# Fitting a helical minibinder to a prolyl isomerase

The target, a peptidyl-prolyl cis-trans isomerase from Pseudomonadota, poses a problem of mixed chemistry. Its site sets aromatic rings and prolines among charged side chains and glycine-rich loops. An 87-residue binder has to cover the greasy parts without stranding polar groups that would otherwise bond to water.

Target sequence: MKSLIAVLATATIASTAFAANAIDKLPSGVVVEHIKQGTGAQPTANDVVRVSYRGTLANGTEFDSSDKHGGPAEFPLGRVIPCWTQGLQKMKVGGKAKLTCPAATAYGDRGVGPIPPNSDLTFEVELIGIGK

Starting binder: SEALALRKIALLKEEAASIRARQRAEGREAFGEEAMTEEQLDYLEKMLKGAEEGARRGNPAAEDYLYSVVFANFKFSRQARKILEEQ

Predicted starting complex, target first:
């Protein structure tokens, strides 16, 4: 008499490749960690970008945010620090990213405003739109 | 140059003071969505002071910082944009 024990094991060897955030590491040392991929247009260096942002020092202290200026701001990418010029061109509209800016791509070896000398900066940036 | 950056900063401080004075005299509601709160104007003036200190130290990035201050704070001021474009 043959036993009909159905083995319910479909062996799903689930390769649990978790979707990590995509990371762009640029030759300048700028790092773009994509928190949310945008689906819209990708800016070029000649564009004006509309962003929300929060800037922090290496110790986590906030030195600036768009909220302190009353909401999103528009920046010509040709007129910002090199970290932003390079980093935002890796983003698409609707995206969020964490930009890591070596001091050389930011404000360098001298202090300016709330930013001490030789400060590596972190920005959380949402790319809301592109103007021309 | 340091002298050009300092001149632009001085003119931008005057523009910030002008915006504050006009809003106090006319009421912020007359400026609609372009109005700046007193806190926003205080923050702007603090950032302009920081830009000035950077320029006086000869920080080559002081002008980049100044541009970020203007684009974040003076977004509706045509006079501020004119000041930045001065050579």
């Amino acid at each position: 008499m043959k036993s009909l024990i159905a083995v319910l094991a479909t062996a799903t060897i689930a390769s649990t490749a978790f979707a990590a955030n995509a990371i762009d590491k640029l030759p300048s040392g700028v790092v773009v960690e994509h928190i949310k991929q945008g689906t819209g247009a990708q800016p070029t260096a000649n564009d004006v970008v509309r962003v929300s942002y929060r800037g922090t020092l290496a110790n986590g202290t906030e030195f600036d945010s768009s909220d302190k200026h009353g909401g999103p701001a528009e920046f010509p990418l040709g007129r910002v620090i090199p970290c932003w010029t390079q980093g935002l061109q890796k983003m698409k509209v609707g995206g969020k990213a964490k930009l890591t800016c070596p001091a050389a791509t930011a404000y360098g070896d001298r202090g300016v405003g709330p930013i001490p000398p030789n400060s590596d900066l972190t920005f959380e940036v949402e790319l809301i739109g592109i103007g021309k | 140059s340091e002298a050009l950056a300092l001149r632009k900063i001085a003119l931008l401080k005057e523009e910030a003071a002008s915006i504050r004075a006009r809003q106090r005299a006319e009421g912020r509601e007359a400026f609609g969505e372009e109005a700046m709160t007193e806190e926003q104007l205080d923050y702007l003036e603090k950032m302009l002071k920081g830009a000035e200190e950077g320029a006086r130290r000869g920080n080559p990035a002081a002008e980049d910082y100044l541009y970020s201050v203007v684009f974040a704070n003076f977004k509706f001021s045509r006079q501020a944009r004119k000041i930045l474009e001065e050579q």

All structures and outcomes here are computed, and none has been measured. Each candidate is compared with the parent sequence, the best design up to that point. Edits are always to the binder and come in pairs, so their individual effects are inferences.

## The strand around target F75

What do S68->Q/F71->I do in helix 3? Binder S68 grazes target F75 and Y107, while F71 rests against target F75 and P76.

Prediction: The candidate ranks lower. Q68 reaches F75 and hydrogen-bonds to Y107, but I71 keeps only F75, and binder Y65 loses target P114. A branched side chain may cover this patch less well than a ring.

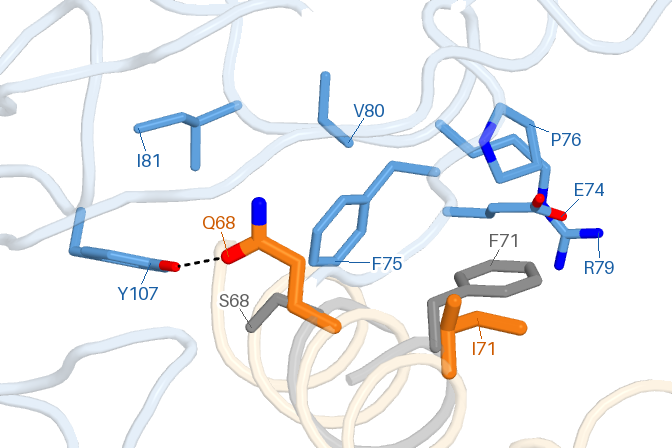
S68->Q/F71->I near target F75, P76 and Y107, with old side chains in gray, new ones in orange and target residues in blue. In every panel, a dashed line is a polar contact in that particular model; some don't hold up in repeat predictions, and the text doesn't count them.

How about F71->H/F74->V? Binder F71 spans target F75 and P76, whereas F74, in helix 4, has no consistent partner.

Prediction: Predicted binding is improved, and both edits enter the parent sequence. H71 preserves both ring contacts, V74 meets target A73 and E74, and binder R78 forms a salt bridge with E74. The compact valine may sit better against the strand.

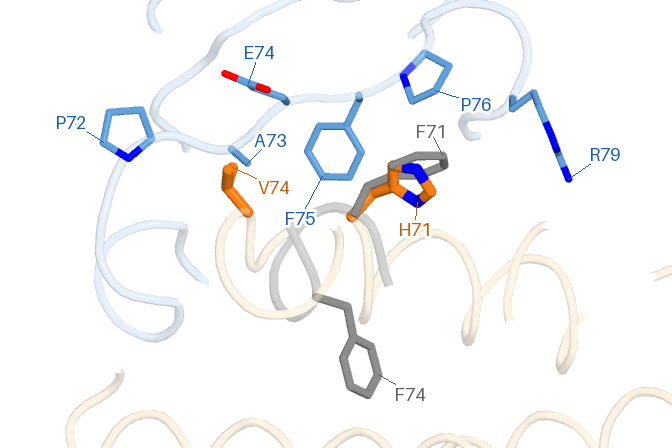
F71->H/F74->V beside target A73, E74, F75 and P76.

## The target's Y107–P114 loop and R79

What follows from G50->L/Y65->I? Binder G50, in helix 2, brushes target G113, and Y65, in helix 3, lies across target Y107, V112, G113 and P114.

Prediction: Predicted binding is much weaker. L50 picks up G113 and P114, but I65 holds only Y107 and V112. Sharing the loop between two aliphatic side chains seems a poor substitute for one broad ring.

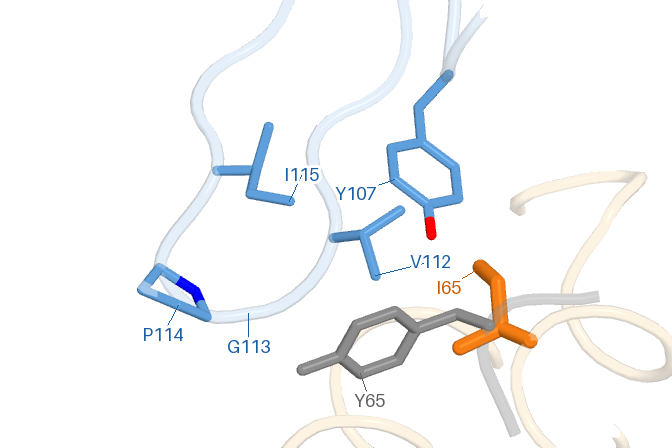
Y65->I with target Y107, V112, G113 and P114.

What happens when Y67->E/A72->K put charges on helix 3? Binder Y67 contacts target P76 and hydrogen-bonds to R79, while A72 nestles against target H69 and F75.

Prediction: The candidate ranks far lower, with no reliable binding arrangement. Glutamate could pair with arginine in principle, but it gives up the ring's surface, and lysine may not fit the alanine's space.

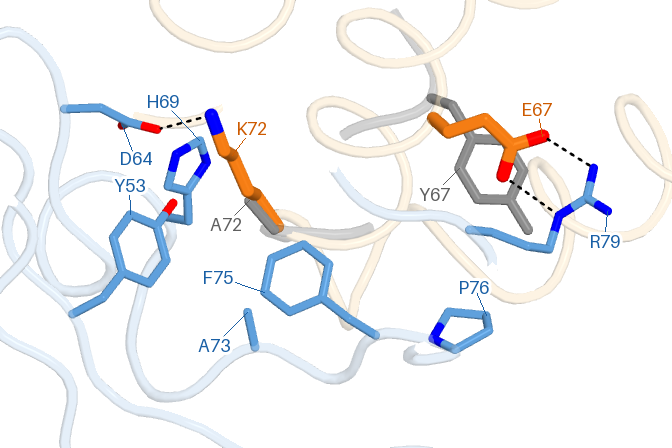
Y67->E/A72->K near target H69, F75, P76 and R79.

What is the effect of G50->R/A61->V? These small binder residues lightly touch target G113 and Y107, respectively.

Prediction: Predicted binding is greatly reduced. R50 meets G113 and P114, and V61 meets V112, but the binder shifts and its Y65 loses P114. As with leucine, a large side chain at position 50 may compete with the tyrosine for the loop.

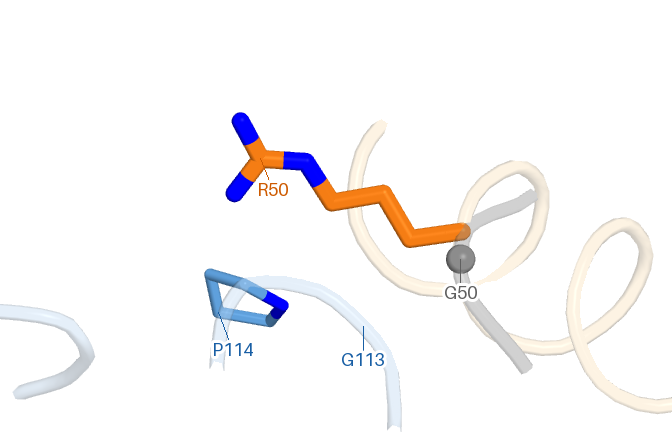
G50->R beside target G113 and P114.

How does N59->D/Y65->R fare? Binder N59, in a loop, leans on target R110 and hydrogen-bonds to the G111 backbone; Y65 covers the target loop.

Prediction: This candidate is far inferior by the score. D59 hardly reaches R110 despite their opposite charges, and R65 retains only Y107. Losing both the amide's hydrogen-bond donor and the aromatic cover probably loosens this edge.

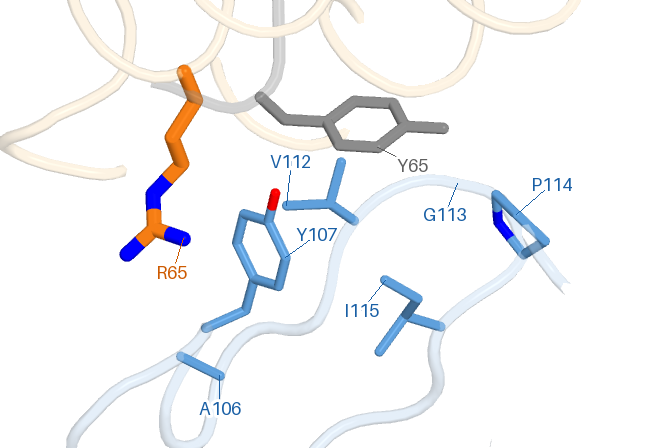
Y65->R with target Y107, V112, G113 and P114.

## From target D64 to E74

What comes of Y43->E/V74->Y? Binder Y43, in helix 2, hydrogen-bonds to target D64 and lies against K68 and H69; V74 contacts target A73 and E74.

Prediction: Predicted binding is weaker. E43 forms a salt bridge with K68, and Y74 spreads along target G70 through A73, bonding to the G70 backbone. These gains apparently fail to offset position 43's lost contacts with D64 and H69.

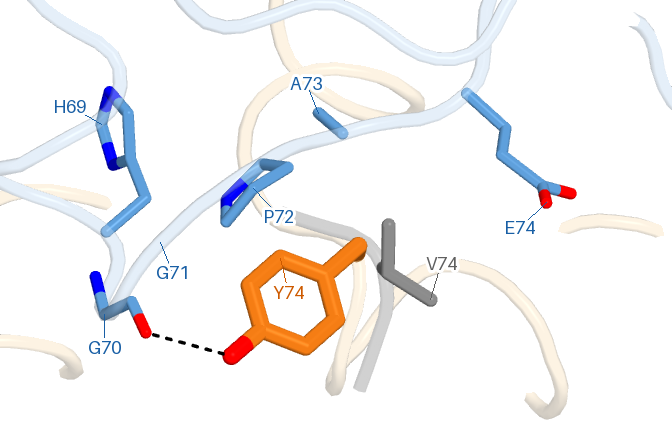
V74->Y along target G70, G71, P72 and A73.

And Y43->N/H71->V? These binder rings sit on separate target patches, Y43 on D64, K68 and H69, and H71 on F75 and P76.

Prediction: The candidate ranks much lower, and no trustworthy complex emerges. Both replacements are smaller and nonaromatic, which likely weakens two footholds at once.

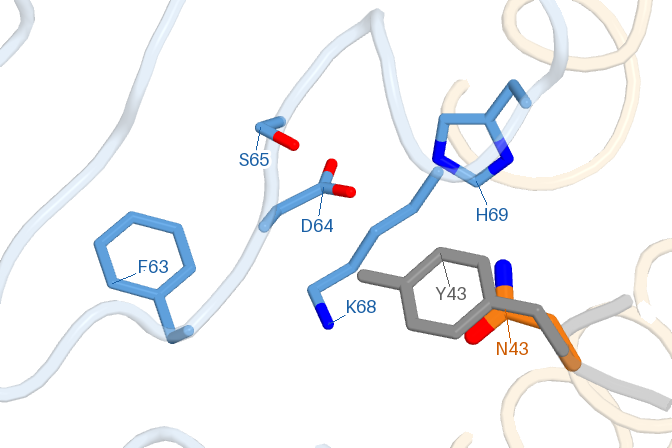
Y43->N near target D64, K68 and H69.

What do V69->A/R78->M change? Binder V69, in helix 3, skims target H69, and R78, in helix 4, makes the salt bridge to target E74.

Prediction: The candidate is predicted to bind more tightly, and both edits join the parent sequence. A69 still only skims H69, and M78 has no stable target contact. Elsewhere, binder Q40 and M47 settle against H69, and Y43 bonds to the target F63 backbone. The smaller alanine may let helix 2 seat better, though the edited residues' own contacts do not explain the gain.

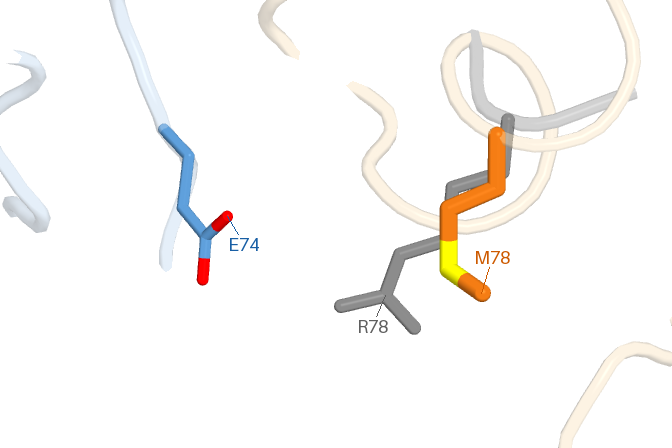
R78->M beside target E74.

## Helix 2 and the surroundings of target H69

Where does Q40->K/G54->L lead? In helix 2, binder Q40 rests on target H69, and G54 just reaches target V112.

Prediction: Predicted binding falls sharply, and the binder has no dependable placement. Lysine may be repelled by target K68, or leucine may crowd the loop.

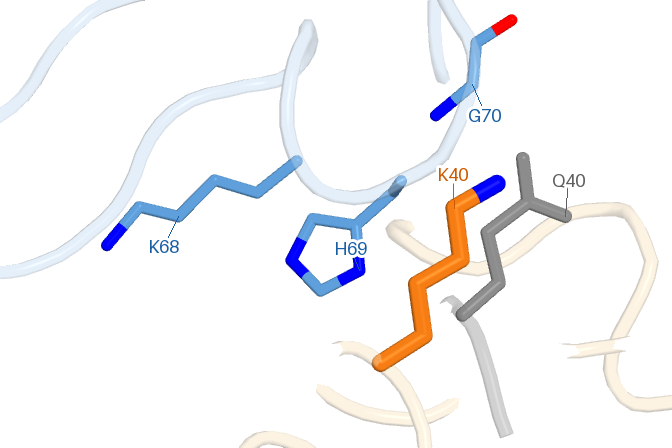
Q40->K near target K68, H69 and G70.

What about Q40->D/M47->R? Both original binder residues contact target H69.

Prediction: This one ranks far lower, without a credible bound arrangement. With either charge at position 40 appearing in a much poorer candidate, neutral packing around H69 looks preferable, though the partner edits could be responsible.

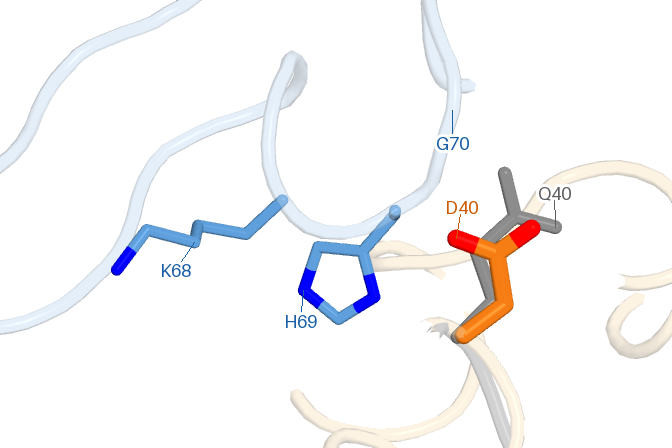
Q40->D laid onto the parent's pose, near target K68, H69 and G70.

How does Y43->F/V74->P compare? Binder Y43 bonds to target D64 and the F63 backbone while contacting K68 and H69; V74 sits on target A73 and E74.

Prediction: Predicted binding is reduced. F43 still lies against D64, K68 and H69 but, lacking a hydroxyl, makes neither hydrogen bond. P74 only grazes target P72 and A73. Either loss could matter.

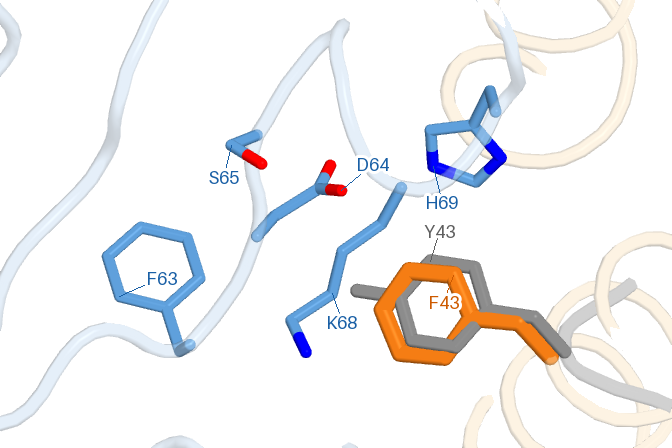
Y43->F with target F63, D64, K68 and H69.

What results from Y43->H/G54->A? Binder Y43 supplies those two hydrogen bonds, and G54 brushes target V112.

Prediction: The candidate is inferior by the score. H43 bonds to target D64 and H69 but not F63, perhaps because it is shorter. A54 gains contact with V112, while binder Y65 loses target P114 and M47 moves from H69 to D64.

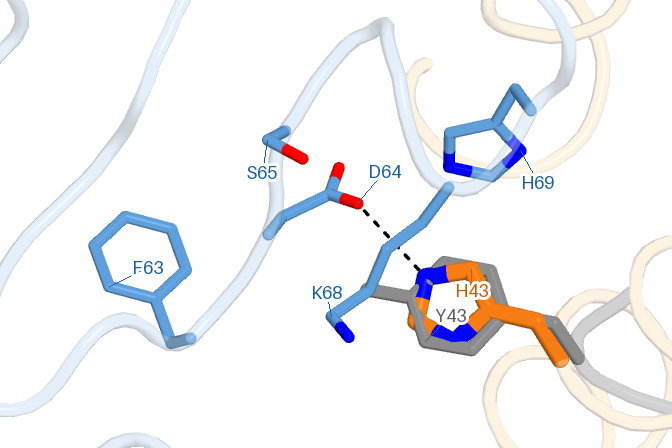
Y43->H with target F63, D64, K68 and H69.

What do G54->A/N73->P bring? Binder G54 borders target V112, and N73, in the loop after helix 3, hydrogen-bonds to the target H69 backbone.

Prediction: Predicted binding is far weaker, with no convincing complex. The previous candidate keeps its interface with A54, so suspicion falls on proline, which cannot donate a hydrogen bond and constrains the turn.

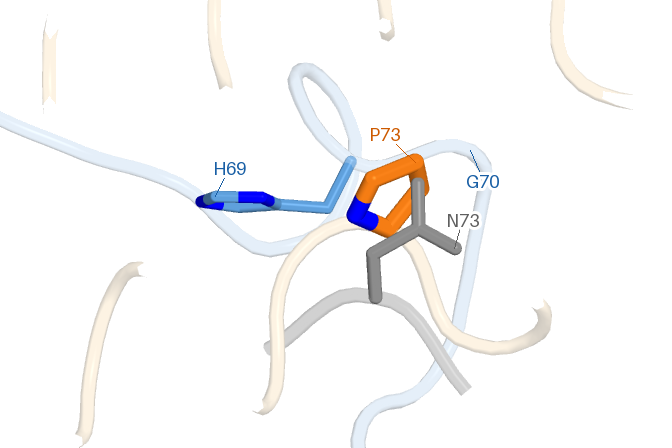
N73->P laid onto the parent's pose, beside target H69 and G70.

How do Y43->W/N59->D play out? Binder Y43 bonds to target F63 and D64, and N59 to the target G111 backbone.

Prediction: The candidate ranks much lower, and its placement is uncertain. Tryptophan is bulkier and lacks the hydroxyl, while aspartate again removes the amide donor at position 59.

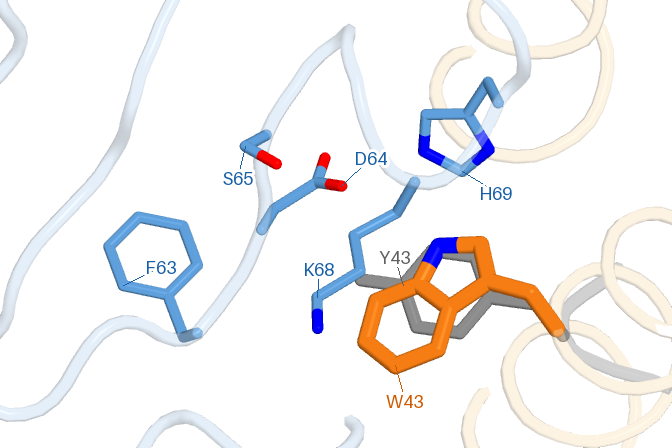
Y43->W near target F63, D64, K68 and H69.

What happens with Y43->Q/N73->S? Binder Y43 and N73 both engage target H69, through packing and a bond to its backbone, respectively.

Prediction: This candidate is predicted to bind far more weakly, and no reliable arrangement appears. Both replacements can hydrogen-bond, but glutamine lacks the ring and serine may be too short.

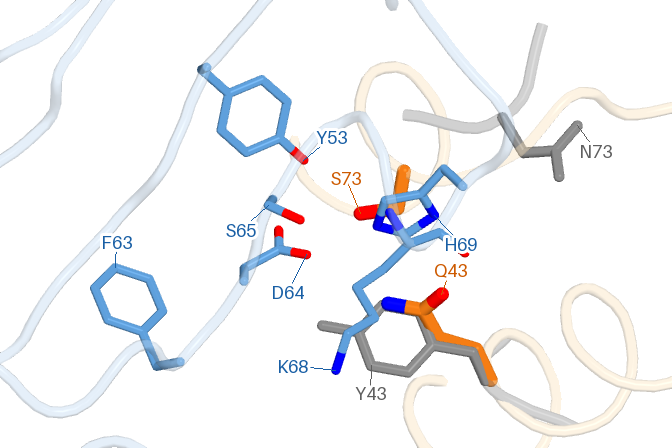
Y43->Q/N73->S laid onto the parent's pose, near target F63, D64, K68 and H69.

## What this surface asks of a binder

The best design carries V69->A/F71->H/F74->V/R78->M. It ranks far higher than the start, and its interface is predicted with confidence.

Final binder: SEALALRKIALLKEEAASIRARQRAEGREAFGEEAMTEEQLDYLEKMLKGAEEGARRGNPAAEDYLYSAVHANVKFSMQARKILEEQ

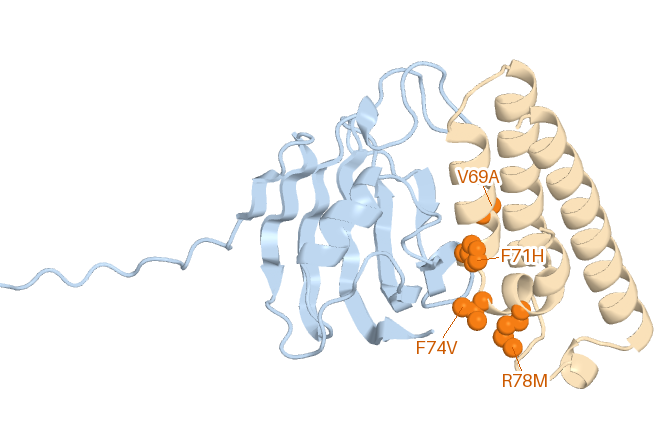
The final complex, with the target in pale blue, the binder in pale orange and the changed side chains as orange spheres.

The predictions favor rings at four binder positions: Y43 bonding to target F63 and D64, Y65 covering the Y107–P114 loop, Y67 against R79, and H71 across F75 and P76. Binder Y43 has the most consistent support, since every candidate that replaces it ranks lower, although always alongside another edit.

Around these rings, the predictions favor asparagines at binder positions 59 and 73 to bond with the target backbone, neutral Q40 and M47 against target H69, and a compact V74 on the strand. Binder positions 50, 54, 61, 69 and 72 appear best kept small.

They disfavor bulk beside the target's glycine-rich loop, proline at binder position 73 or 74, and trading rings or amides for charges. A salt bridge is no guarantee here: predicted binding improves in a candidate that loses the one to target E74 and weakens in a candidate that gains one to target K68.